# Side chains at a nanobody interface with a carboxypeptidase regulatory-like domain

The target is a carboxypeptidase regulatory-like domain-containing protein from Oxalobacteraceae, possibly a single domain of it, and the binder is a nanobody (VHH).

Target sequence: MQIPVAGAAPSEVTSGQATYISGGVGSDEAAEMKSMASRYALEVVSVVKTEPREEYTADFRILIRDKTGKTVVDAVSEGPFFLANLPDGSYQVEAIQNDLRKLQRVLIKKGTHQRLVFVWPR

Starting nanobody: QVQLAETGGGLVQPGGARTLSCAASESISNMVHVGWYRQAPGKPRELVAEIFSKGLIDYGDSLKGRFTISRDNAANTVNLQMNNLAPEDTALYYCNAVVDPDGNYRDYWGQGTQVTVSS

Backbone model:
């Protein structure tokens, strides 16, 4: 069981063949997540429609399923940025916030980087 | 289907400036976000800038404040102003638009416009 230490940098989690890290609450952590993004095959960014403009938002759930429908990631993001490495293949990325579900598909290939943005109503 | 057309590419001297324009076949105010990516030979495609429907802007990590994205709703374009260009900015620049008609996102890409910064 992992218990994050308050005020510590985000920690990478391993789940089967997937690894992921999330965070970006506050300007220093956001800059760190952005600088790390190119090391991961998948970057997921979460945004909420507020007035007068959108803002980054945390506490969304990410479900990543492979082409057979098997869930390979099921996590609650600890910040607006979620970064993952996954084996090559096609995936469905489902994001959930406040009972709303949104879906994007992505192809993971060695040497590429996929960036997905989910935008939520307020 | 959304069609995207990039213009403004070409050859530029180091230190120079250039504006790229992306014209969309549907109203950009109805899109989740519209933005610019670039891809240099042998490198992965990377975010340059994107603008969301209510005006949030996100810039790629290594652009050092040299690039500005803007939206012109009257012209239905998303424009990228690039200043102080350097050889590392040489790339094929793509317009990307994302729509969310039903929670199942769809994305569209233009064919790209080449920007070449010669030394």
């Amino acid at each position: 069981m992992q218990i994050p230490v308050a005020g510590a940098a985000p920690s990478e989690v391993t789940s089967g063949q997937a690894t992921y890290i999330s965070g970006g609450v506050g300007s220093d952590e956001a800059a760190e997540m952005k600088s790390m993004a190119s090391r991961y095959a998948l970057e997921v960014v979460s945004v909420v429609k507020t007035e007068p403009r959108e803002e980054y938002t945390a506490d969304f759930r990410i479900l990543i399923r492979d082409k057979t429908g098997k869930t390979v990631v099921d996590a609650v993001s600890e910040g607006p940025f979620f970064l993952a490495n996954l084996p090559d293949g096609s995936y469905q990325v489902e994001a959930i916030q406040n009972d709303l579900r949104k879906l994007q598909r992505v192809l993971i290939k060695k040497g590429t980087h996929q960036r997905l943005v989910f935008v939520w109503p307020r | 289907q959304v069609q995207l057309a990039e213009t403004g590419g070409g050859l530029v001297q180091p230190g120079g400036a250039r504006t790229l324009s992306c014209a969309a076949s549907e109203s950009i105010s109805n899109m989740v976000h519209v933005g610019w990516y670039r891809q240099a030979p042998g490198k992965p495609r990377e975010l340059v800038a994107e603008i969301f429907s209510k005006g949030l802007i996100d810039y790629g990590d290594s652009l050092k404040g040299r690039f500005t994205i803007s939206r012109d709703n009257a012209a239905n374009t998303v424009n990228l102003q690039m200043n102080n260009l350097a050889p590392e900015d040489t790339a094929l620049y793509y317009c990307n638009a994302v729509v969310d008609p039903d929670g199942n996102y769809r994305d569209y890409w233009g064919q790209g416009t080449q920007v070449t910064v010669s030394s």

Residues are numbered sequentially along each chain, with no antibody numbering scheme. All structures here are models, and every gain or loss in binding is calculated rather than measured.

The site on the target includes strand residues Val47, Lys102, Gln104, Arg115 and Val117 to Val119, a loop from Lys49 to Tyr56, and Lys34 in a helix. The nanobody's CDR2 lies along the loop, while CDR3 meets the strand carrying Lys102. Each step makes one substitution in the best design so far, and only improvements are carried forward.

## Step 1. p.Gly103Leu

With p.Gly103Leu in CDR3, predicted binding is much weaker. The binder's Gly103 forms a backbone-to-backbone hydrogen bond with the target's Leu103. The new leucine loses this and only grazes target Lys102, while binder Tyr105 loses its own backbone bond to the same strand. A side chain here probably disturbs the way CDR3 lies against the target.

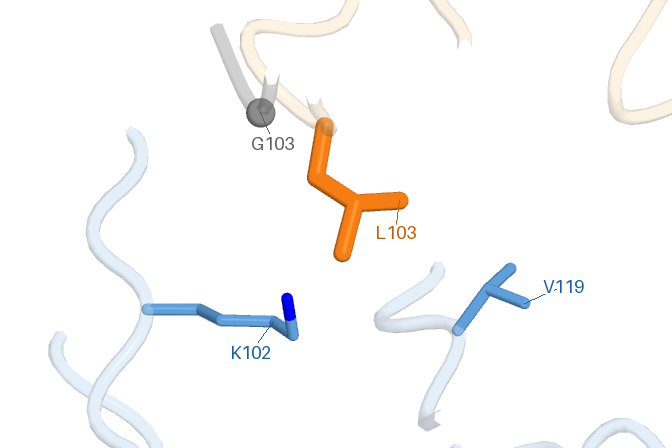
p.Gly103Leu near target Lys102 and Val119, with the old binder laid onto the new pose, the old side chain in gray, the new in orange and target residues in blue. These views use one predicted model apiece and draw its polar contacts as dashes; the description keeps to bonds found in a majority of the models.

## Step 2. p.Gly55Tyr

The modelled interaction gets far weaker with p.Gly55Tyr in CDR2. Gly55 hydrogen-bonds through its backbone to target Glu54, whereas the variant has no reliable pose. Glycine permits tight turns and takes little room, and tyrosine may fail on either count.

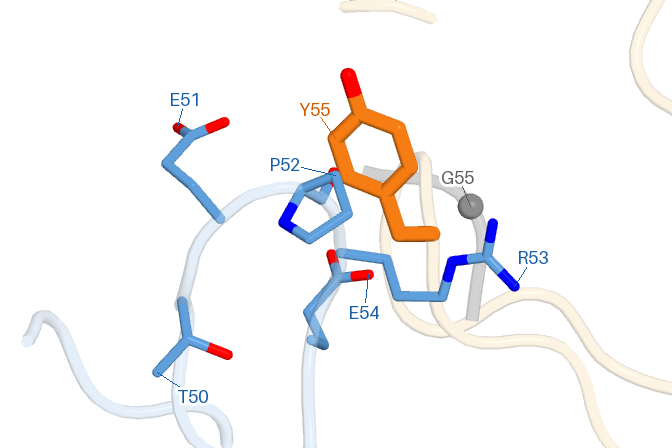
p.Gly55Tyr laid onto the earlier pose, beside target residues Thr50 to Glu54.

## Step 3. p.Lys54His

The p.Lys54His variant is predicted to bind much more weakly. Binder Lys54 rests against target Lys49, Arg53 and Glu54, bonds to Glu54 through its backbone, and forms a salt bridge with Glu51. Histidine keeps all of these except the salt bridge. Being shorter and mostly uncharged, it seems a poor partner for Glu51.

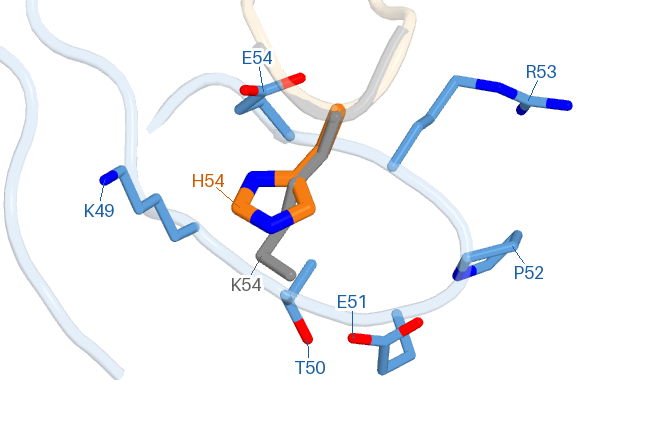
p.Lys54His and the target loop from Lys49 to Glu54.

## Step 4. p.Leu56His

Substitution p.Leu56His is expected to reduce affinity sharply. Binder Leu56 sits against target Val47, Glu54 and Tyr56, with a backbone hydrogen bond to Glu54. The histidine variant cannot be placed with confidence. A polar ring may be ill suited to this partly nonpolar patch.

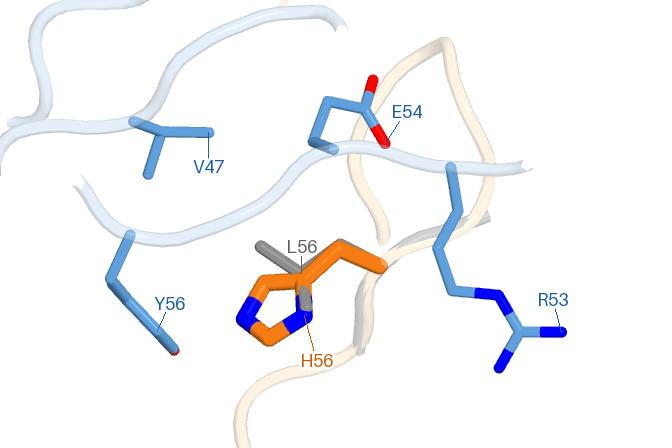
p.Leu56His laid onto the earlier pose, with target Val47, Arg53, Glu54 and Tyr56.

## Step 5. p.Asp100His

Predicted binding is far weaker after p.Asp100His in CDR3. Asp100 forms a salt bridge with target Lys102, and with histidine no dependable pose emerges. Removing the negative charge opposite that lysine is a plausible cause.

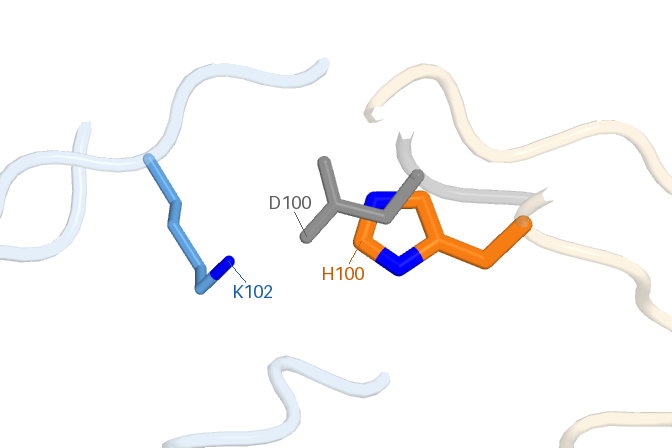
p.Asp100His with target Lys102.

## Step 6. p.Gly103Val

With p.Gly103Val, the modelled interaction gets much weaker. Valine makes no lasting contact, and the glycine's backbone bond to target Leu103 disappears. Binder Tyr105 again loses its bond to that residue, along with packing against target Lys102 and Phe118. Two aliphatic side chains now disrupt the same pairing, suggesting that it depends on glycine's small size or flexibility.

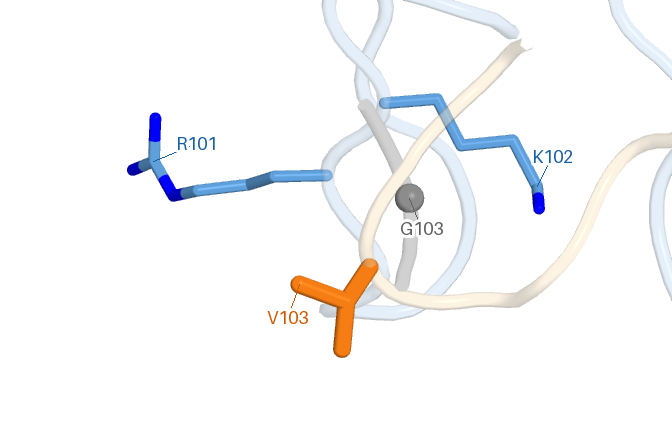
p.Gly103Val with target Arg101 and Lys102.

## Step 7. p.Asp58Asn

The CDR2 substitution p.Asp58Asn is expected to reduce affinity greatly. Asp58 forms salt bridges with target Lys34 and Arg115 and a hydrogen bond with target Tyr56. The variant's pose is uncertain. Since asparagine has nearly the same shape as aspartate, charge is probably what matters.

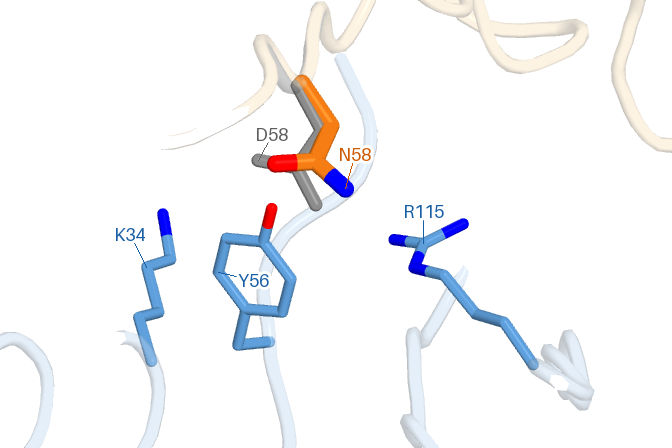
p.Asp58Asn laid onto the earlier pose, with target Lys34, Tyr56 and Arg115.

## Step 8. p.Asp100Asn

The nanobody carrying p.Asp100Asn is predicted to bind more weakly. Its salt bridge with target Lys102 dwindles to a marginal contact, and binder Gly103 and Tyr105 both lose their backbone bonds to target Leu103. The charge pair may therefore also help to position the rest of CDR3.

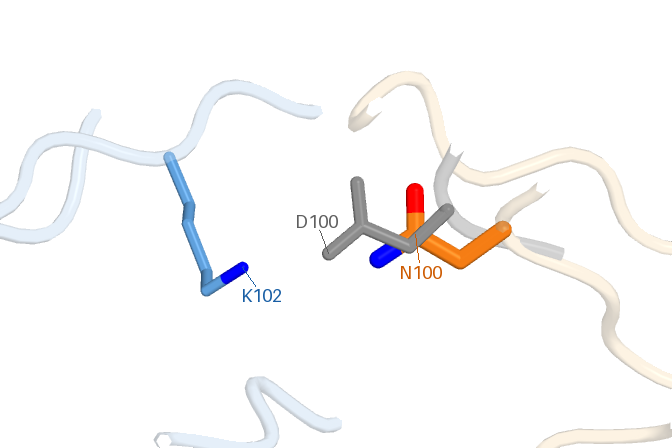
p.Asp100Asn with target Lys102.

## Step 9. p.Lys54Tyr

Predicted binding is weaker with p.Lys54Tyr. Like histidine, tyrosine preserves the packing and backbone bond at the target loop but gives up the salt bridge to Glu51. The penalty is smaller than for histidine, a difference the contacts leave unexplained. Neither ring appears to make up for the missing charge.

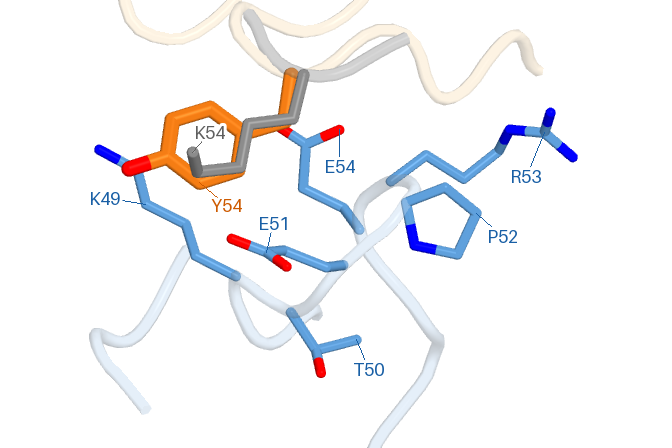
p.Lys54Tyr and the target loop from Lys49 to Glu54.

## Step 10. p.Asp107Asn

With p.Asp107Asn in CDR3, the modelled interaction gets stronger. Asp107 has no persistent contact with the target, and asparagine only brushes target Gln104. An amide can both donate and accept hydrogen bonds, which may suit a neighboring glutamine, but so faint a contact hardly explains the gain. This variant becomes the best design so far.

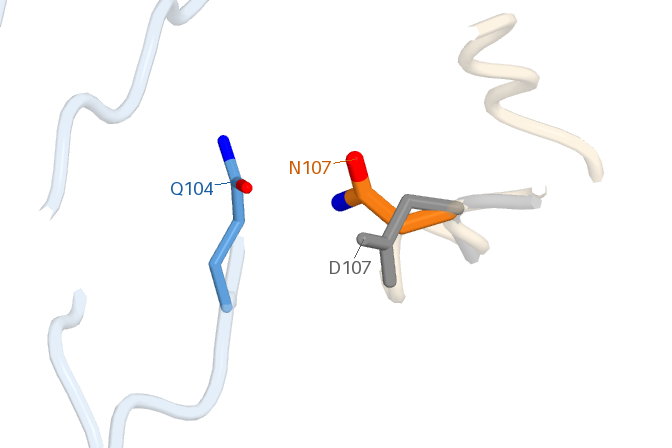
p.Asp107Asn with target Gln104.

## Step 11. p.Glu50Gln

Adding p.Glu50Gln in CDR2 makes predicted binding much weaker. Binder Glu50 forms a salt bridge with target Arg115, and the glutamine variant yields no trustworthy pose. As at position 58, the amide keeps the shape and removes the charge, pointing to a need for acidic partners near this arginine.

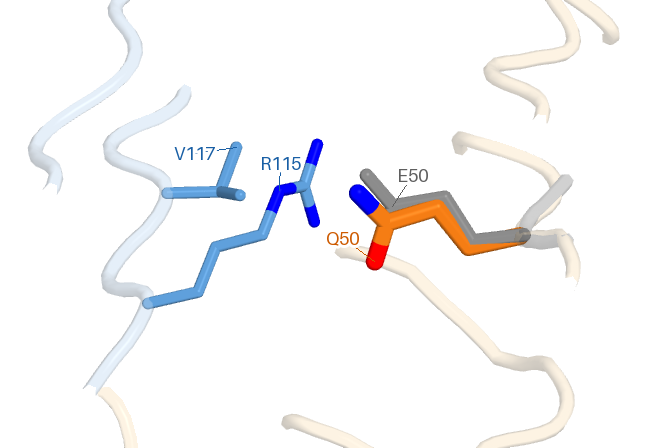
p.Glu50Gln laid onto the earlier pose, with target Arg115 and Val117.

## Step 12. p.Leu56Ile

The p.Leu56Ile variant is predicted to bind far more weakly. Isoleucine retains the contacts with target Glu54 and Tyr56 but no longer reaches Val47, and binder Asp58 loses its salt bridge to target Arg115. New contacts elsewhere, including a hydrogen bond from binder Asn107 to target Gln104, do not compensate. Isoleucine branches closer to the backbone than leucine, so shape seems to matter as well as hydrophobicity.

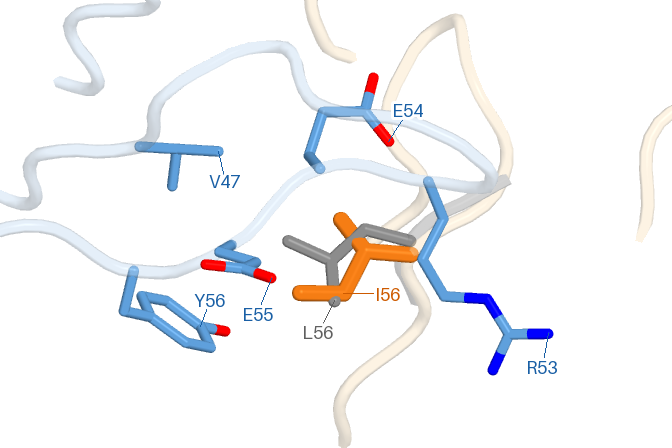
p.Leu56Ile with target Val47 and Arg53 to Tyr56.

## Step 13. p.Lys54Asn

A large reduction in affinity is expected from p.Lys54Asn. The variant has no convincing pose, so its contacts cannot be compared. Asparagine lacks both the long chain that lysine lays against the target loop and the charge it offers target Glu51.

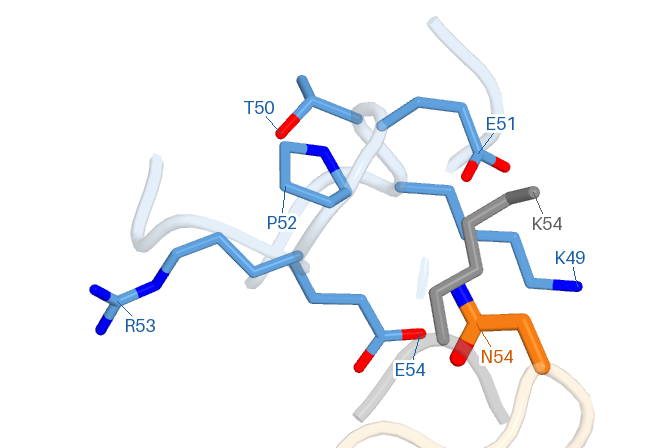
p.Lys54Asn and the target loop from Lys49 to Glu54.

## Step 14. p.Val98Ile

The CDR3 substitution p.Val98Ile is expected to enhance affinity. Val98 makes no consistent contact, whereas isoleucine, one carbon larger, reaches target Val117 and probably fills a small nonpolar gap. In the binder's framework, Tyr37 gains packing and a hydrogen bond with target Arg115, and Arg45 bonds to target Gln114.

Meanwhile, the binder's Leu56 loses contact with Val47 and its Asp58 loses the bridge to Arg115. Both losses also occur in step 12, so they may not by themselves explain that result. Ile98 joins Asn107 in the best design so far.

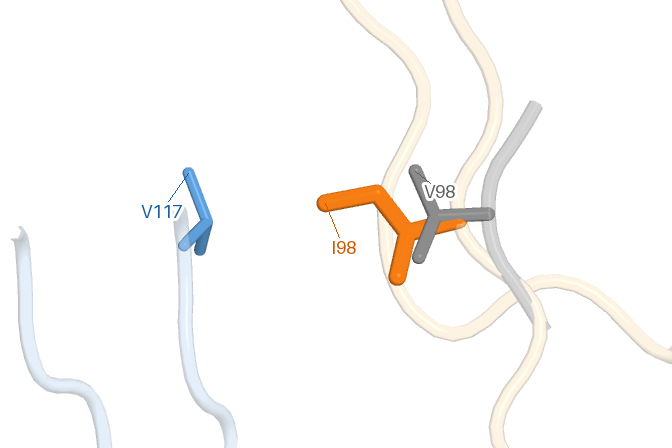
p.Val98Ile with target Val117.

## Step 15. p.Asp100Arg

The modelled interaction gets weaker with p.Asp100Arg. The salt bridge gives way to a positive charge close to target Lys102, and both CDR3 backbone bonds to target Leu103 vanish. Repulsion is likely, although the drop is smaller than with histidine in an earlier design. What all the replacements here share is loss of the acid.

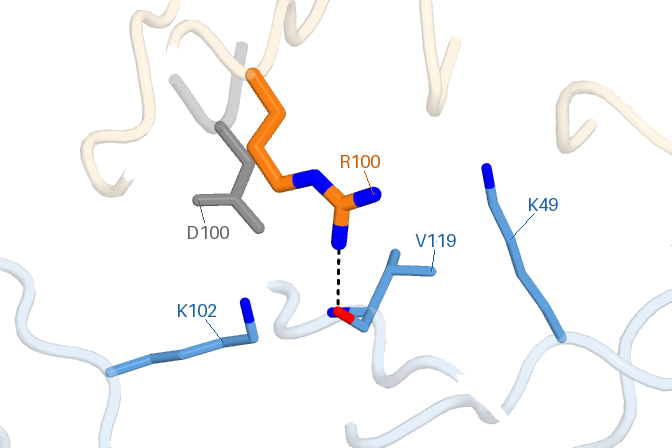
p.Asp100Arg with target Lys49, Lys102 and Val119.

## Step 16. p.Leu56Asn

With p.Leu56Asn, the nanobody is predicted to bind more weakly. Asparagine adds a hydrogen bond to the backbone of target Glu54 but stops packing against target Tyr56. Other hydrogen bonds disappear, including those from binder Gly55 to Glu54 and binder Glu50 to Tyr56. Together with histidine and isoleucine, this suggests that the position favors leucine's particular nonpolar shape.

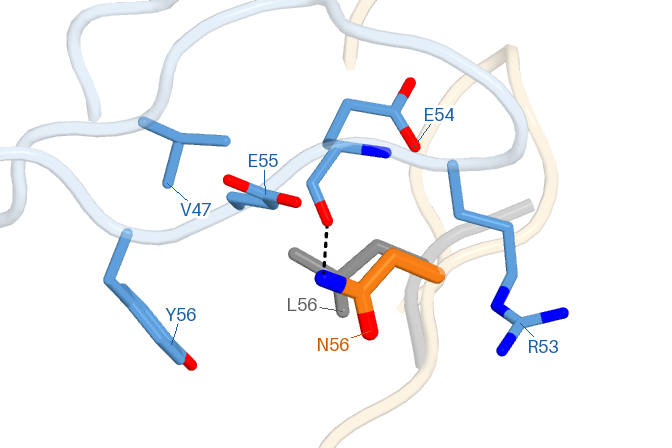
p.Leu56Asn with target Val47 and Arg53 to Tyr56.

## Step 17. p.Lys54Pro

Predicted binding becomes far weaker with p.Lys54Pro. Of the lysine's contacts, only packing against target Glu54 survives, and neighboring binder Ser53 loses both its hydrogen bonds to that glutamate. Proline has no backbone NH to donate and restricts the chain, so it probably distorts the turn as well as removing the salt bridge.

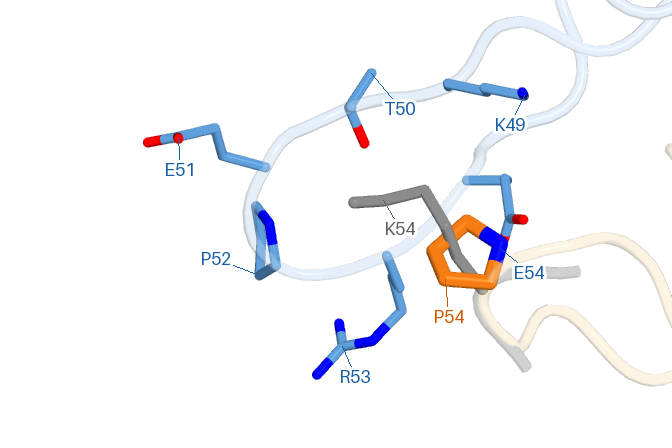
p.Lys54Pro and the target loop from Lys49 to Glu54.

## Step 18. p.Tyr105Asp

The p.Tyr105Asp variant is predicted to bind more tightly. Binder Tyr105 lies against target Lys102, Gln104 and Phe118 and hydrogen-bonds to the backbones of target Leu103 and Val119. Aspartate keeps only the packing against Lys102 and adds a salt bridge to it, alongside that of binder Asp100.

Elsewhere, binder Asp61 gains contact with target Lys34 and Ser35, while the binder's Arg45, Asp58 and Gly103 lose hydrogen bonds. The new charge pair may outweigh these losses, and the pairing with target Leu103 appears dispensable in this setting. The substitution is kept.

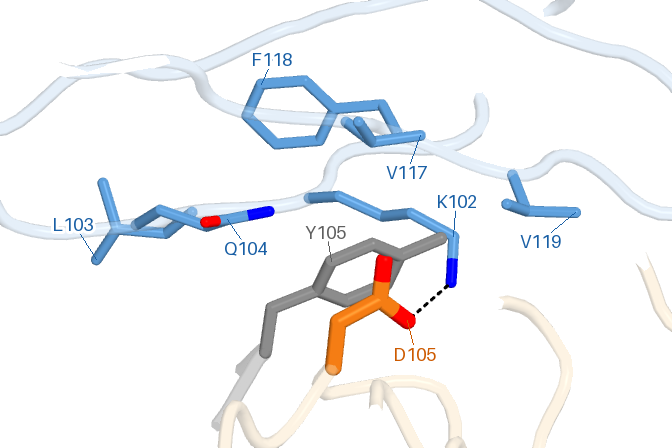
p.Tyr105Asp with target Lys102 to Gln104 and Val117 to Val119.

## The resulting design

The best design overall combines p.Val98Ile, p.Tyr105Asp and p.Asp107Asn, all in CDR3. Its predicted binding is much stronger than that of the starting nanobody, and its interface is modelled with confidence.

Final sequence: QVQLAETGGGLVQPGGARTLSCAASESISNMVHVGWYRQAPGKPRELVAEIFSKGLIDYGDSLKGRFTISRDNAANTVNLQMNNLAPEDTALYYCNAIVDPDGNDRNYWGQGTQVTVSS

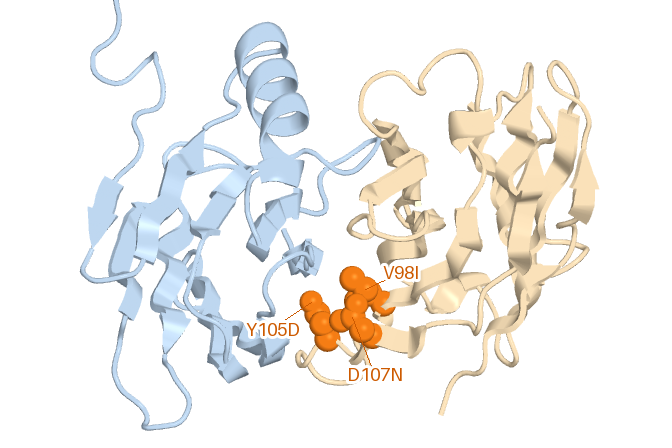
The whole final complex, with the target in pale blue, the binder in pale orange and side chains that differ from the start as orange spheres.

## What this target wants from a binder

The predictions favor complementary charges. On the binder, Glu50 pairs with target Arg115, Asp58 with Lys34, Asp100 and Asp105 with Lys102, and Lys54 with Glu51. At position 107, which faces the uncharged target Gln104, they favor asparagine over aspartate, and the final model shows a hydrogen bond there.

They also favor well-fitted nonpolar side chains, with binder Ile98 against target Val117 and binder Leu56 against target Tyr56. Binder Phe52 covers target Val47, Val117 and Val119, although its importance is untested. CDR2 residues 53 to 56 surround target Glu54 with backbone hydrogen bonds, an arrangement that appears worth preserving.

The models argue against neutralizing binder positions 50, 54, 58 or 100, placing a positive charge at 100, putting proline at 54, or replacing Leu56, even with isoleucine. They also disfavor bulky side chains in place of Gly55 or Gly103, though Gly103 is untested alongside Asp105.